# Fitting a minibinder to a basic surface of uS17

The site on small ribosomal subunit protein uS17 poses a problem of charge and shape. Its strands and loops present arginines and lysines among small polar and nonpolar residues. These long side chains offer both charged tips to pair with and hydrocarbon stems to cover.

Target sequence: MTKPRDIGVEVQPPAHKWDGDPHDPFYGSLPVRGQLLQGIVVRARAQRTAVVKIERMKYDSKYERYQRRSSRIQAHSPASVGAREGDNVTIMECRPLSKTKSFVIIERRGA

Starting binder, 65 residues: GPEEEEDFRQVNRAFNRAGDDAPDEVVVAFADAMDANPDDARAIKRQMRRIVRRFGGEYRRYLDF

Backbone model:
């Protein structure tokens, strides 16, 4: 039985079986380092990709106050984590996995 | 090559602009086009133009192609 490796941050361990994905940070060979972001999955595809919505605050100098803004990031979604639409997740920066993707989901929160 | 690399840069800029501003449904449609064509930036660009026509011309401002 293969144990998930320590990825250098304190997260809930993956709840699901590895499907052989080399880009899985727990069971494959993908190193993760960099910024941690938290958000909500707005789209999850079976092709190991999710769109994650991140809320941020933007200062509006015209009204001299912060306004709530959101950004959407495409992230790799390892089967071992099993994130679904609507889940709260943590994503972490990694090397570019494709021409459009450089983040990976490392944790489902509240699942 | 250099032409394909620029096509993917255009795709990424469009997604990032939409991702900062557009409704979820537009961003998801862009992401679906990117997932369906992971190695064909020209196909992604064609689908992004269709998405803009479908959802409304105001979203064309995300495309520099």
């Amino acid at each position: 039985m293969t144990k998930p490796r320590d990825i250098g941050v304190e997260v809930q361990p993956p709840a699901h079986k590895w499907d052989g994905d080399p880009h899985d940070p727990f069971y494959g060979s993908l190193p993760v380092r960099g910024q941690l972001l938290q958000g909500i999955v707005v789209r999850a595809r079976a092709q190991r990709t999710a769109v994650v919505k991140i809320e941020r605050m933007k200062y509006d100098s015209k009204y001299e106050r912060y306004q709530r803004r959101s950004s959407r990031i495409q992230a790799h979604s390892p089967a071992s984590v099993g994130a679904r639409e609507g889940d709260n997740v943590t994503i972490m920066e990694c090397r570019p996995l494709s021409k459009t993707k450089s983040f990976v989901i490392i944790e489902r929160r509240g699942a | 090559g250099p032409e394909e690399e620029e096509d993917f840069r255009q795709v990424n800029r469009a997604f990032n602009r939409a991702g900062d501003d557009a409704p979820d449904e537009v961003v998801v449609a862009f992401a679906d086009a990117m997932d369906a064509n992971p190695d064909d930036a020209r196909a992604i660009k064609r689908q992004m133009r269709r998405i803009v026509r479908r959802f409304g011309g105001e979203y064309r401002r995300y495309l520099d192609f």

The binder meets the site with helix 1, helix 2 and the loop between them. Each trial makes one substitution in the template, the best design so far. All structures and binding outcomes here are computed predictions, not measurements.

## The binder's loop and the turn before it

Trial 1 logs P23Q. Predicted affinity for the target: much worse. The binder's loop residue Pro23 only grazes the target's Arg72, and the glutamine variant has no reliable docked model. So small a contact hardly explains the loss; proline's rigidity may help shape the loop.

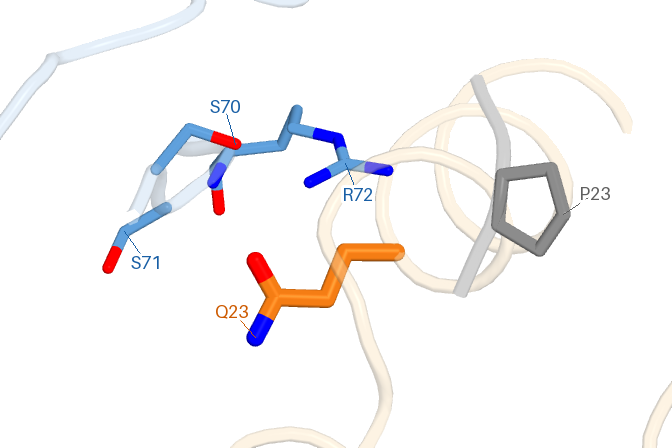
P23Q laid onto the template's pose near Ser70, Ser71 and Arg72, with the old side chain gray, the new one orange and target residues blue. Here and below, any dashes link polar atoms that lie close in one sampled model; the text goes by what most predictions agree on, which may be fewer bonds.

Trial 2 assesses D20P, which is predicted to bind far less strongly than the template. Asp20, at the end of helix 1, hydrogen-bonds to the target's Ser71. With proline, the binder cannot be placed with confidence. Proline lacks a backbone NH and restricts the chain, so it may distort this turn.

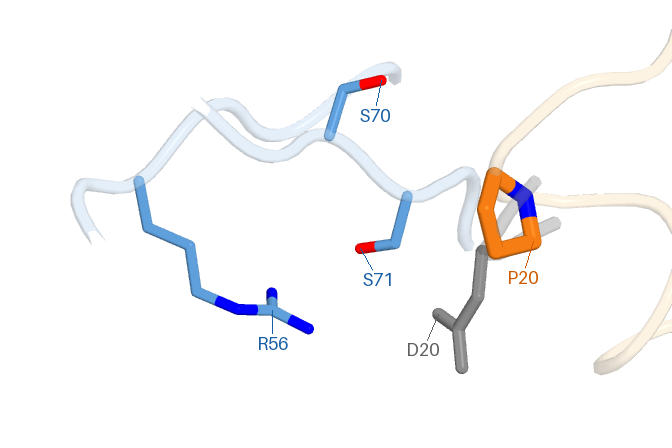
D20P beside the target's Arg56, Ser70 and Ser71.

## Helix 2 and the adjoining loop

Under D35H, in trial 3, predicted binding is essentially unaffected. Asp35 of helix 2 rests against the target's Thr49 and hydrogen-bonds to its Gln74, whereas histidine only brushes Ala46 and Thr49. The contacts thin out at no evident cost, suggesting that this position does not need an acid.

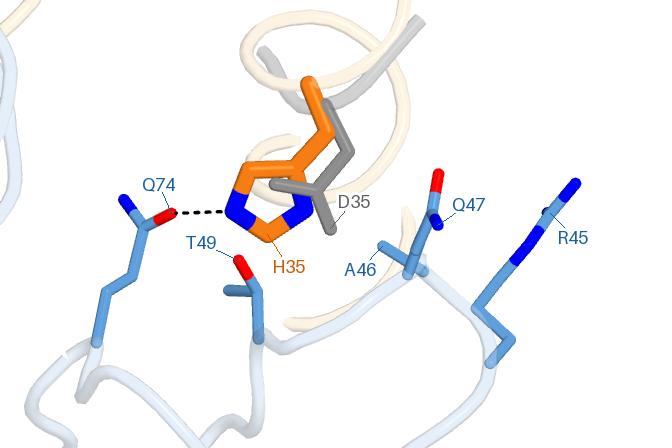
D35H with the target's Arg45, Ala46, Thr49 and Gln74.

In trial 4, V27E is predicted to make the binder stick far less tightly. Val27 of helix 2 lies against the target's Arg72, and the variant finds no convincing pose. An acid beside an arginine sounds attractive, but this spot probably calls for a compact nonpolar group against the arginine's stem.

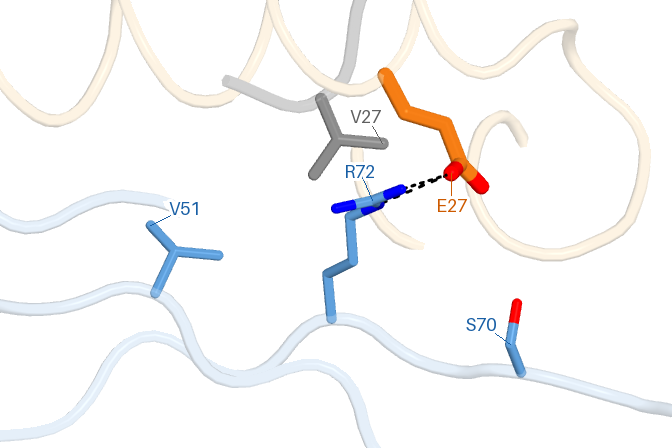
V27E near the target's Val51, Ser70 and Arg72.

The A22Q variant, trial 5, is dropped: its modelled binding is much worse. Ala22 in the loop hydrogen-bonds through its backbone to the target's Arg72. Glutamine has the same backbone atoms, yet yields no dependable complex, so the longer side chain may crowd the loop.

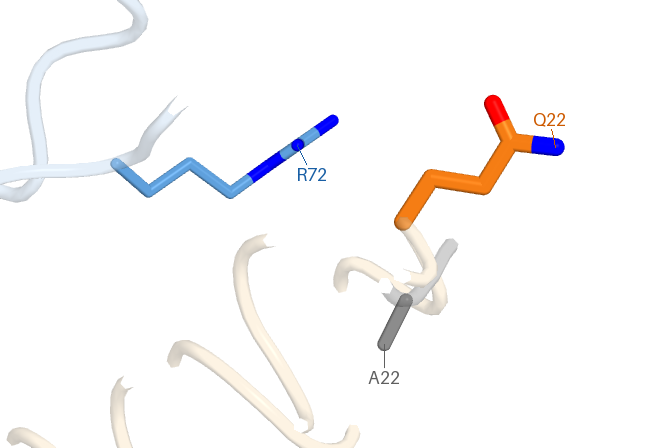
A22Q next to the target's Arg72.

## The aromatic face of helix 1

Trial 6 logs F15E. Predicted affinity: sharply reduced. The binder's Phe15 sits against the target's Gln74, while the glutamate variant has no trustworthy placement. Replacing a flat nonpolar ring with a flexible acid plausibly spoils the fit and puts a charge where water is scarce.

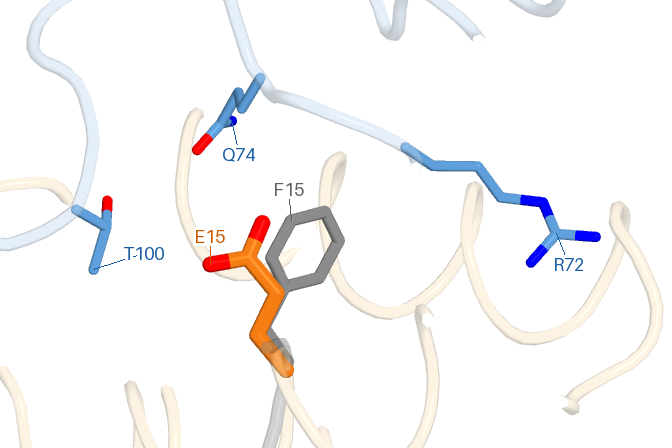
F15E among the target's Arg72, Gln74 and Thr100.

Trial 7 assesses F15W, and the variant is expected to bind far more weakly than the template. Tryptophan keeps an aromatic ring at the position facing the target's Gln74, but the docking is again uncertain. Aromatic character alone seems insufficient, and the larger ring may not fit.

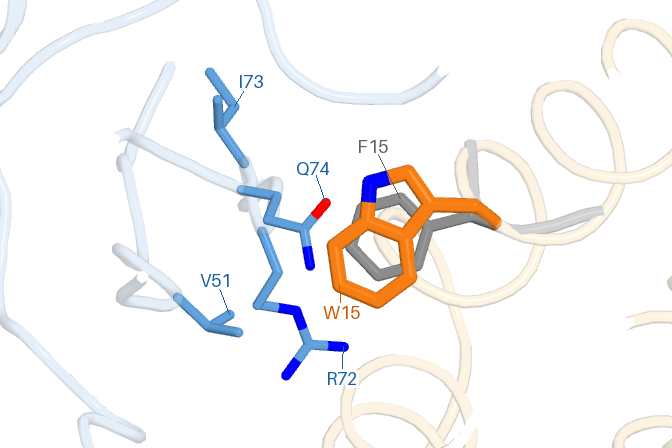
F15W with the target's Val51, Arg72, Ile73 and Gln74.

Under F8W, in trial 8, predicted binding is better. Phe8 of helix 1 leans on the target's Lys99; tryptophan keeps that contact and also reaches Thr100. Its broader ring likely covers more of the lysine stem and the neighbouring threonine. Trp8 enters the template.

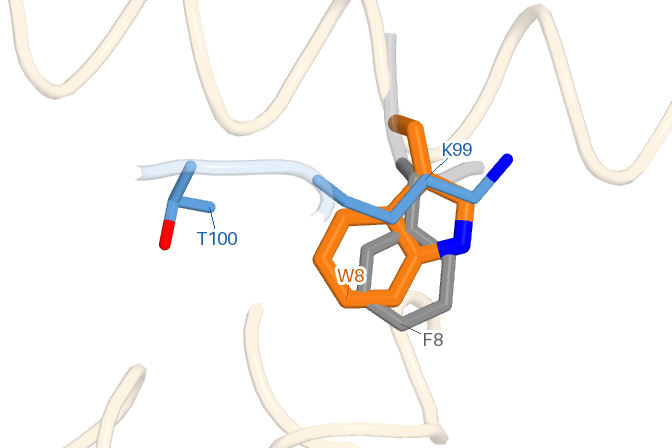
F8W beside the target's Lys99 and Thr100.

## Contacts along both helices

In trial 9, D24Y makes the modelled binder hold on much less tightly. Asp24, early in helix 2, forms salt bridges with the target's Lys53 and Arg72. Tyrosine cannot supply those ion pairs, and no credible pose emerges. Lost charge, added bulk or both could be responsible.

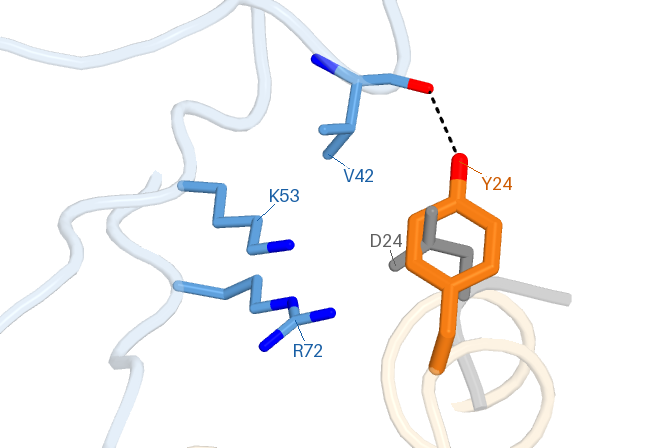
D24Y near the target's Val42, Lys53 and Arg72.

The W8N variant, trial 10, is dropped, with far worse predicted binding. The binder's Trp8 covers the target's Lys99 and Thr100, whereas the small, polar asparagine leaves the complex unresolved. The order of tryptophan, then phenylalanine, then asparagine suggests that broad nonpolar surface matters here.

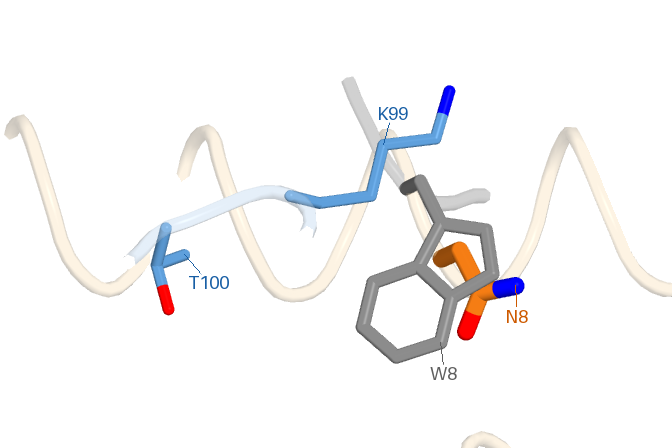
W8N beside the target's Lys99 and Thr100.

Trial 11 logs V28P. Computed affinity: greatly worsened. Val28 nestles against the target's Arg43, and the proline variant has no well-defined binding position. Proline within helix 2 removes a backbone hydrogen-bond donor and may bend the helix, so this says little about which other side chains would fit.

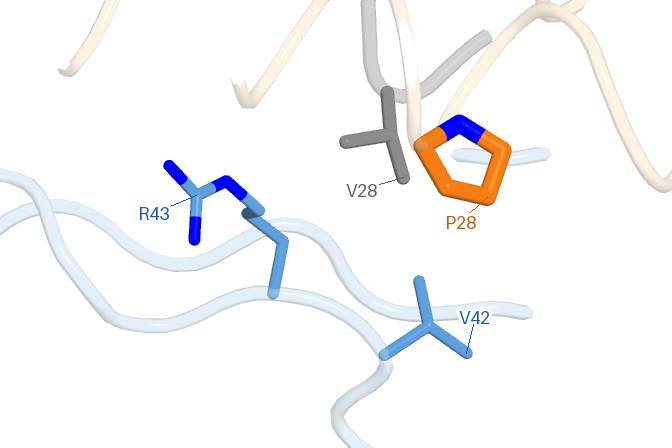
V28P by the target's Val42 and Arg43.

## The far end of helix 1 and the loop

Trial 12 assesses D20E, which is predicted to bind more strongly than the template. In the current model, the binder's Asp20 forms a salt bridge with the target's Arg56 as well as its hydrogen bond to Ser71. Glutamate shows neither and makes only glancing contact with Ser70 and Arg72. These contacts do not explain the gain. Glu20 is carried forward.

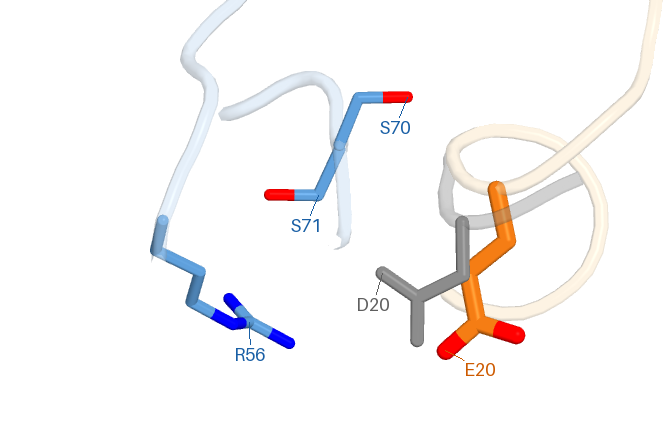
D20E with the target's Arg56, Ser70 and Ser71.

Under F15M, in trial 13, predicted binding is far worse. The binder's Phe15 now lies against both Arg72 and Gln74 of the target, and methionine gives no secure pose. It is nonpolar but flexible, and probably cannot reproduce the ring's flat face.

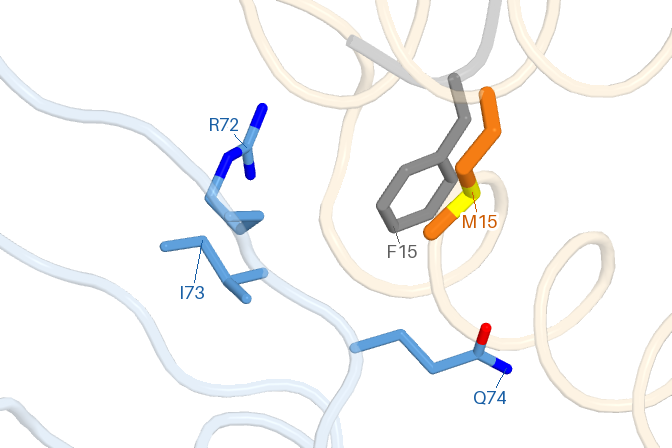
F15M near the target's Arg72, Ile73 and Gln74.

In trial 14, D21N is expected to leave the binder sticking about as before. Aspartate and asparagine at this loop position both just skim the target's Arg72. The charge appears to contribute little, and the template keeps Asp21.

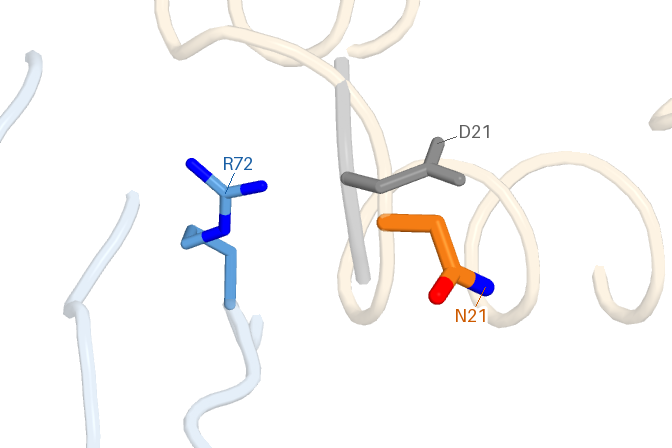
D21N next to the target's Arg72.

## Around the target's Gln74

The D35Q variant, trial 15, is a keeper, with better predicted binding. Gln35 of helix 2 retains aspartate's contact with the target's Thr49 and its hydrogen bond to Gln74, and adds contact with Ala46. Histidine also removed the acid but brought no gain, so the benefit probably comes from extra reach with the hydrogen bond preserved. Gln35 joins the template.

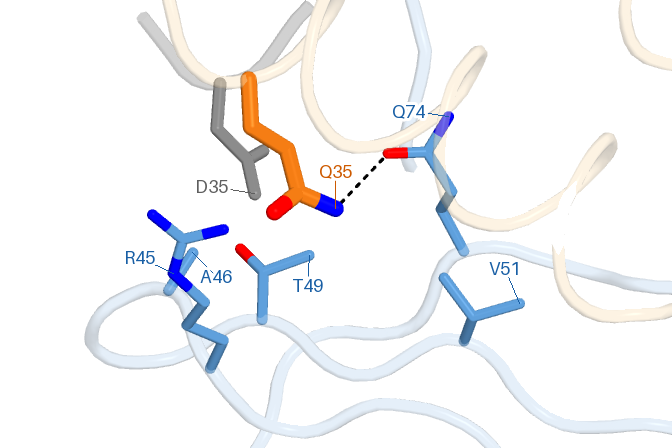
D35Q among the target's Arg45, Ala46, Thr49, Val51 and Gln74.

Trial 16 logs F15L. Predicted affinity: much lower. Leucine replaces the binder's ring against the target's Arg72 and Gln74, and the model settles on no reliable arrangement. With glutamate, tryptophan and methionine also faring badly, the position seems to require phenylalanine's particular size and shape.

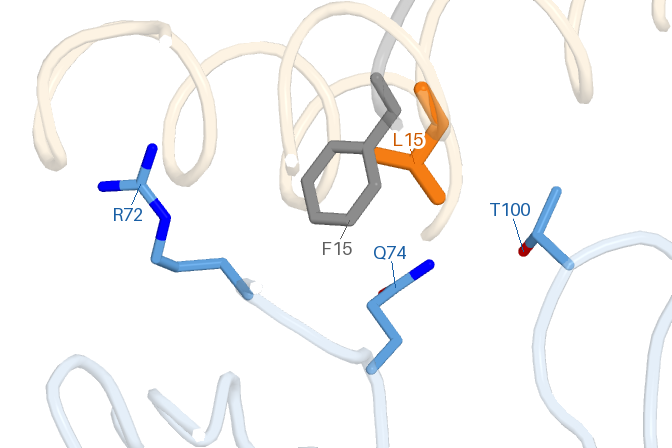
F15L with the target's Arg72, Gln74 and Thr100.

## The whole interface

The best design carries F8W, D20E and D35Q. It is predicted to bind far better than the starting binder, and its interface is modelled with confidence.

Final sequence: GPEEEEDWRQVNRAFNRAGEDAPDEVVVAFADAMQANPDDARAIKRQMRRIVRRFGGEYRRYLDF

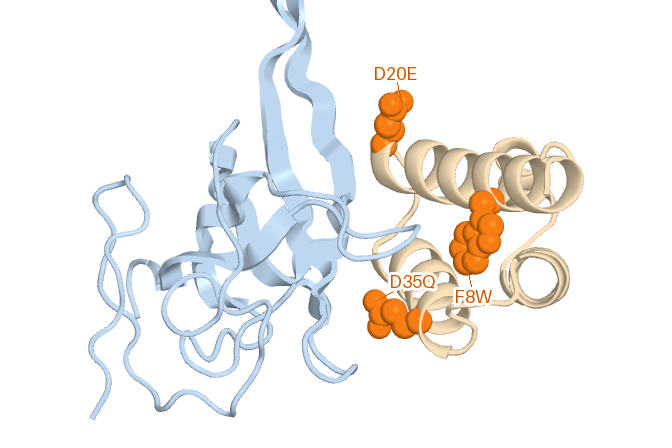
The final complex, with the target pale blue, the binder pale orange and side chains that differ from the start shown as orange spheres.

The predictions favor a binder that surrounds the target's Arg72. The binder's Phe15 and Val27 lie against it, Asp24 pairs with its charge, and the backbones of Gly19 and Ala22 hydrogen-bond to it. That arrangement appears to need a phenyl ring at 15, a compact nonpolar group at 27, an acid at 24 and a loop that keeps small Ala22 and rigid Pro23. Glutamate is preferred at 20, for unclear reasons; in the final model it makes a backbone hydrogen bond with the target's Ser70.

On one flank, the models favor a broad aromatic at binder position 8, covering the target's Lys99 and Thr100. On the other, they favor glutamine at 35, reaching the target's Ala46, Thr49 and Gln74, while the binder's Val28 meets Arg43. Three further binder residues contribute contacts but are untested: Asn12 bonds to the backbone of Lys99, Met34 touches Thr100, and Asp32 forms salt bridges with Arg43 and Arg45.

The predictions argue against proline at binder positions 20 and 28, larger side chains at 22 and 24, a small polar group at 8, and every replacement tried at 15. They also argue against adding acids simply because the target is basic: at 15 and 27, the nonpolar residues are strongly preferred.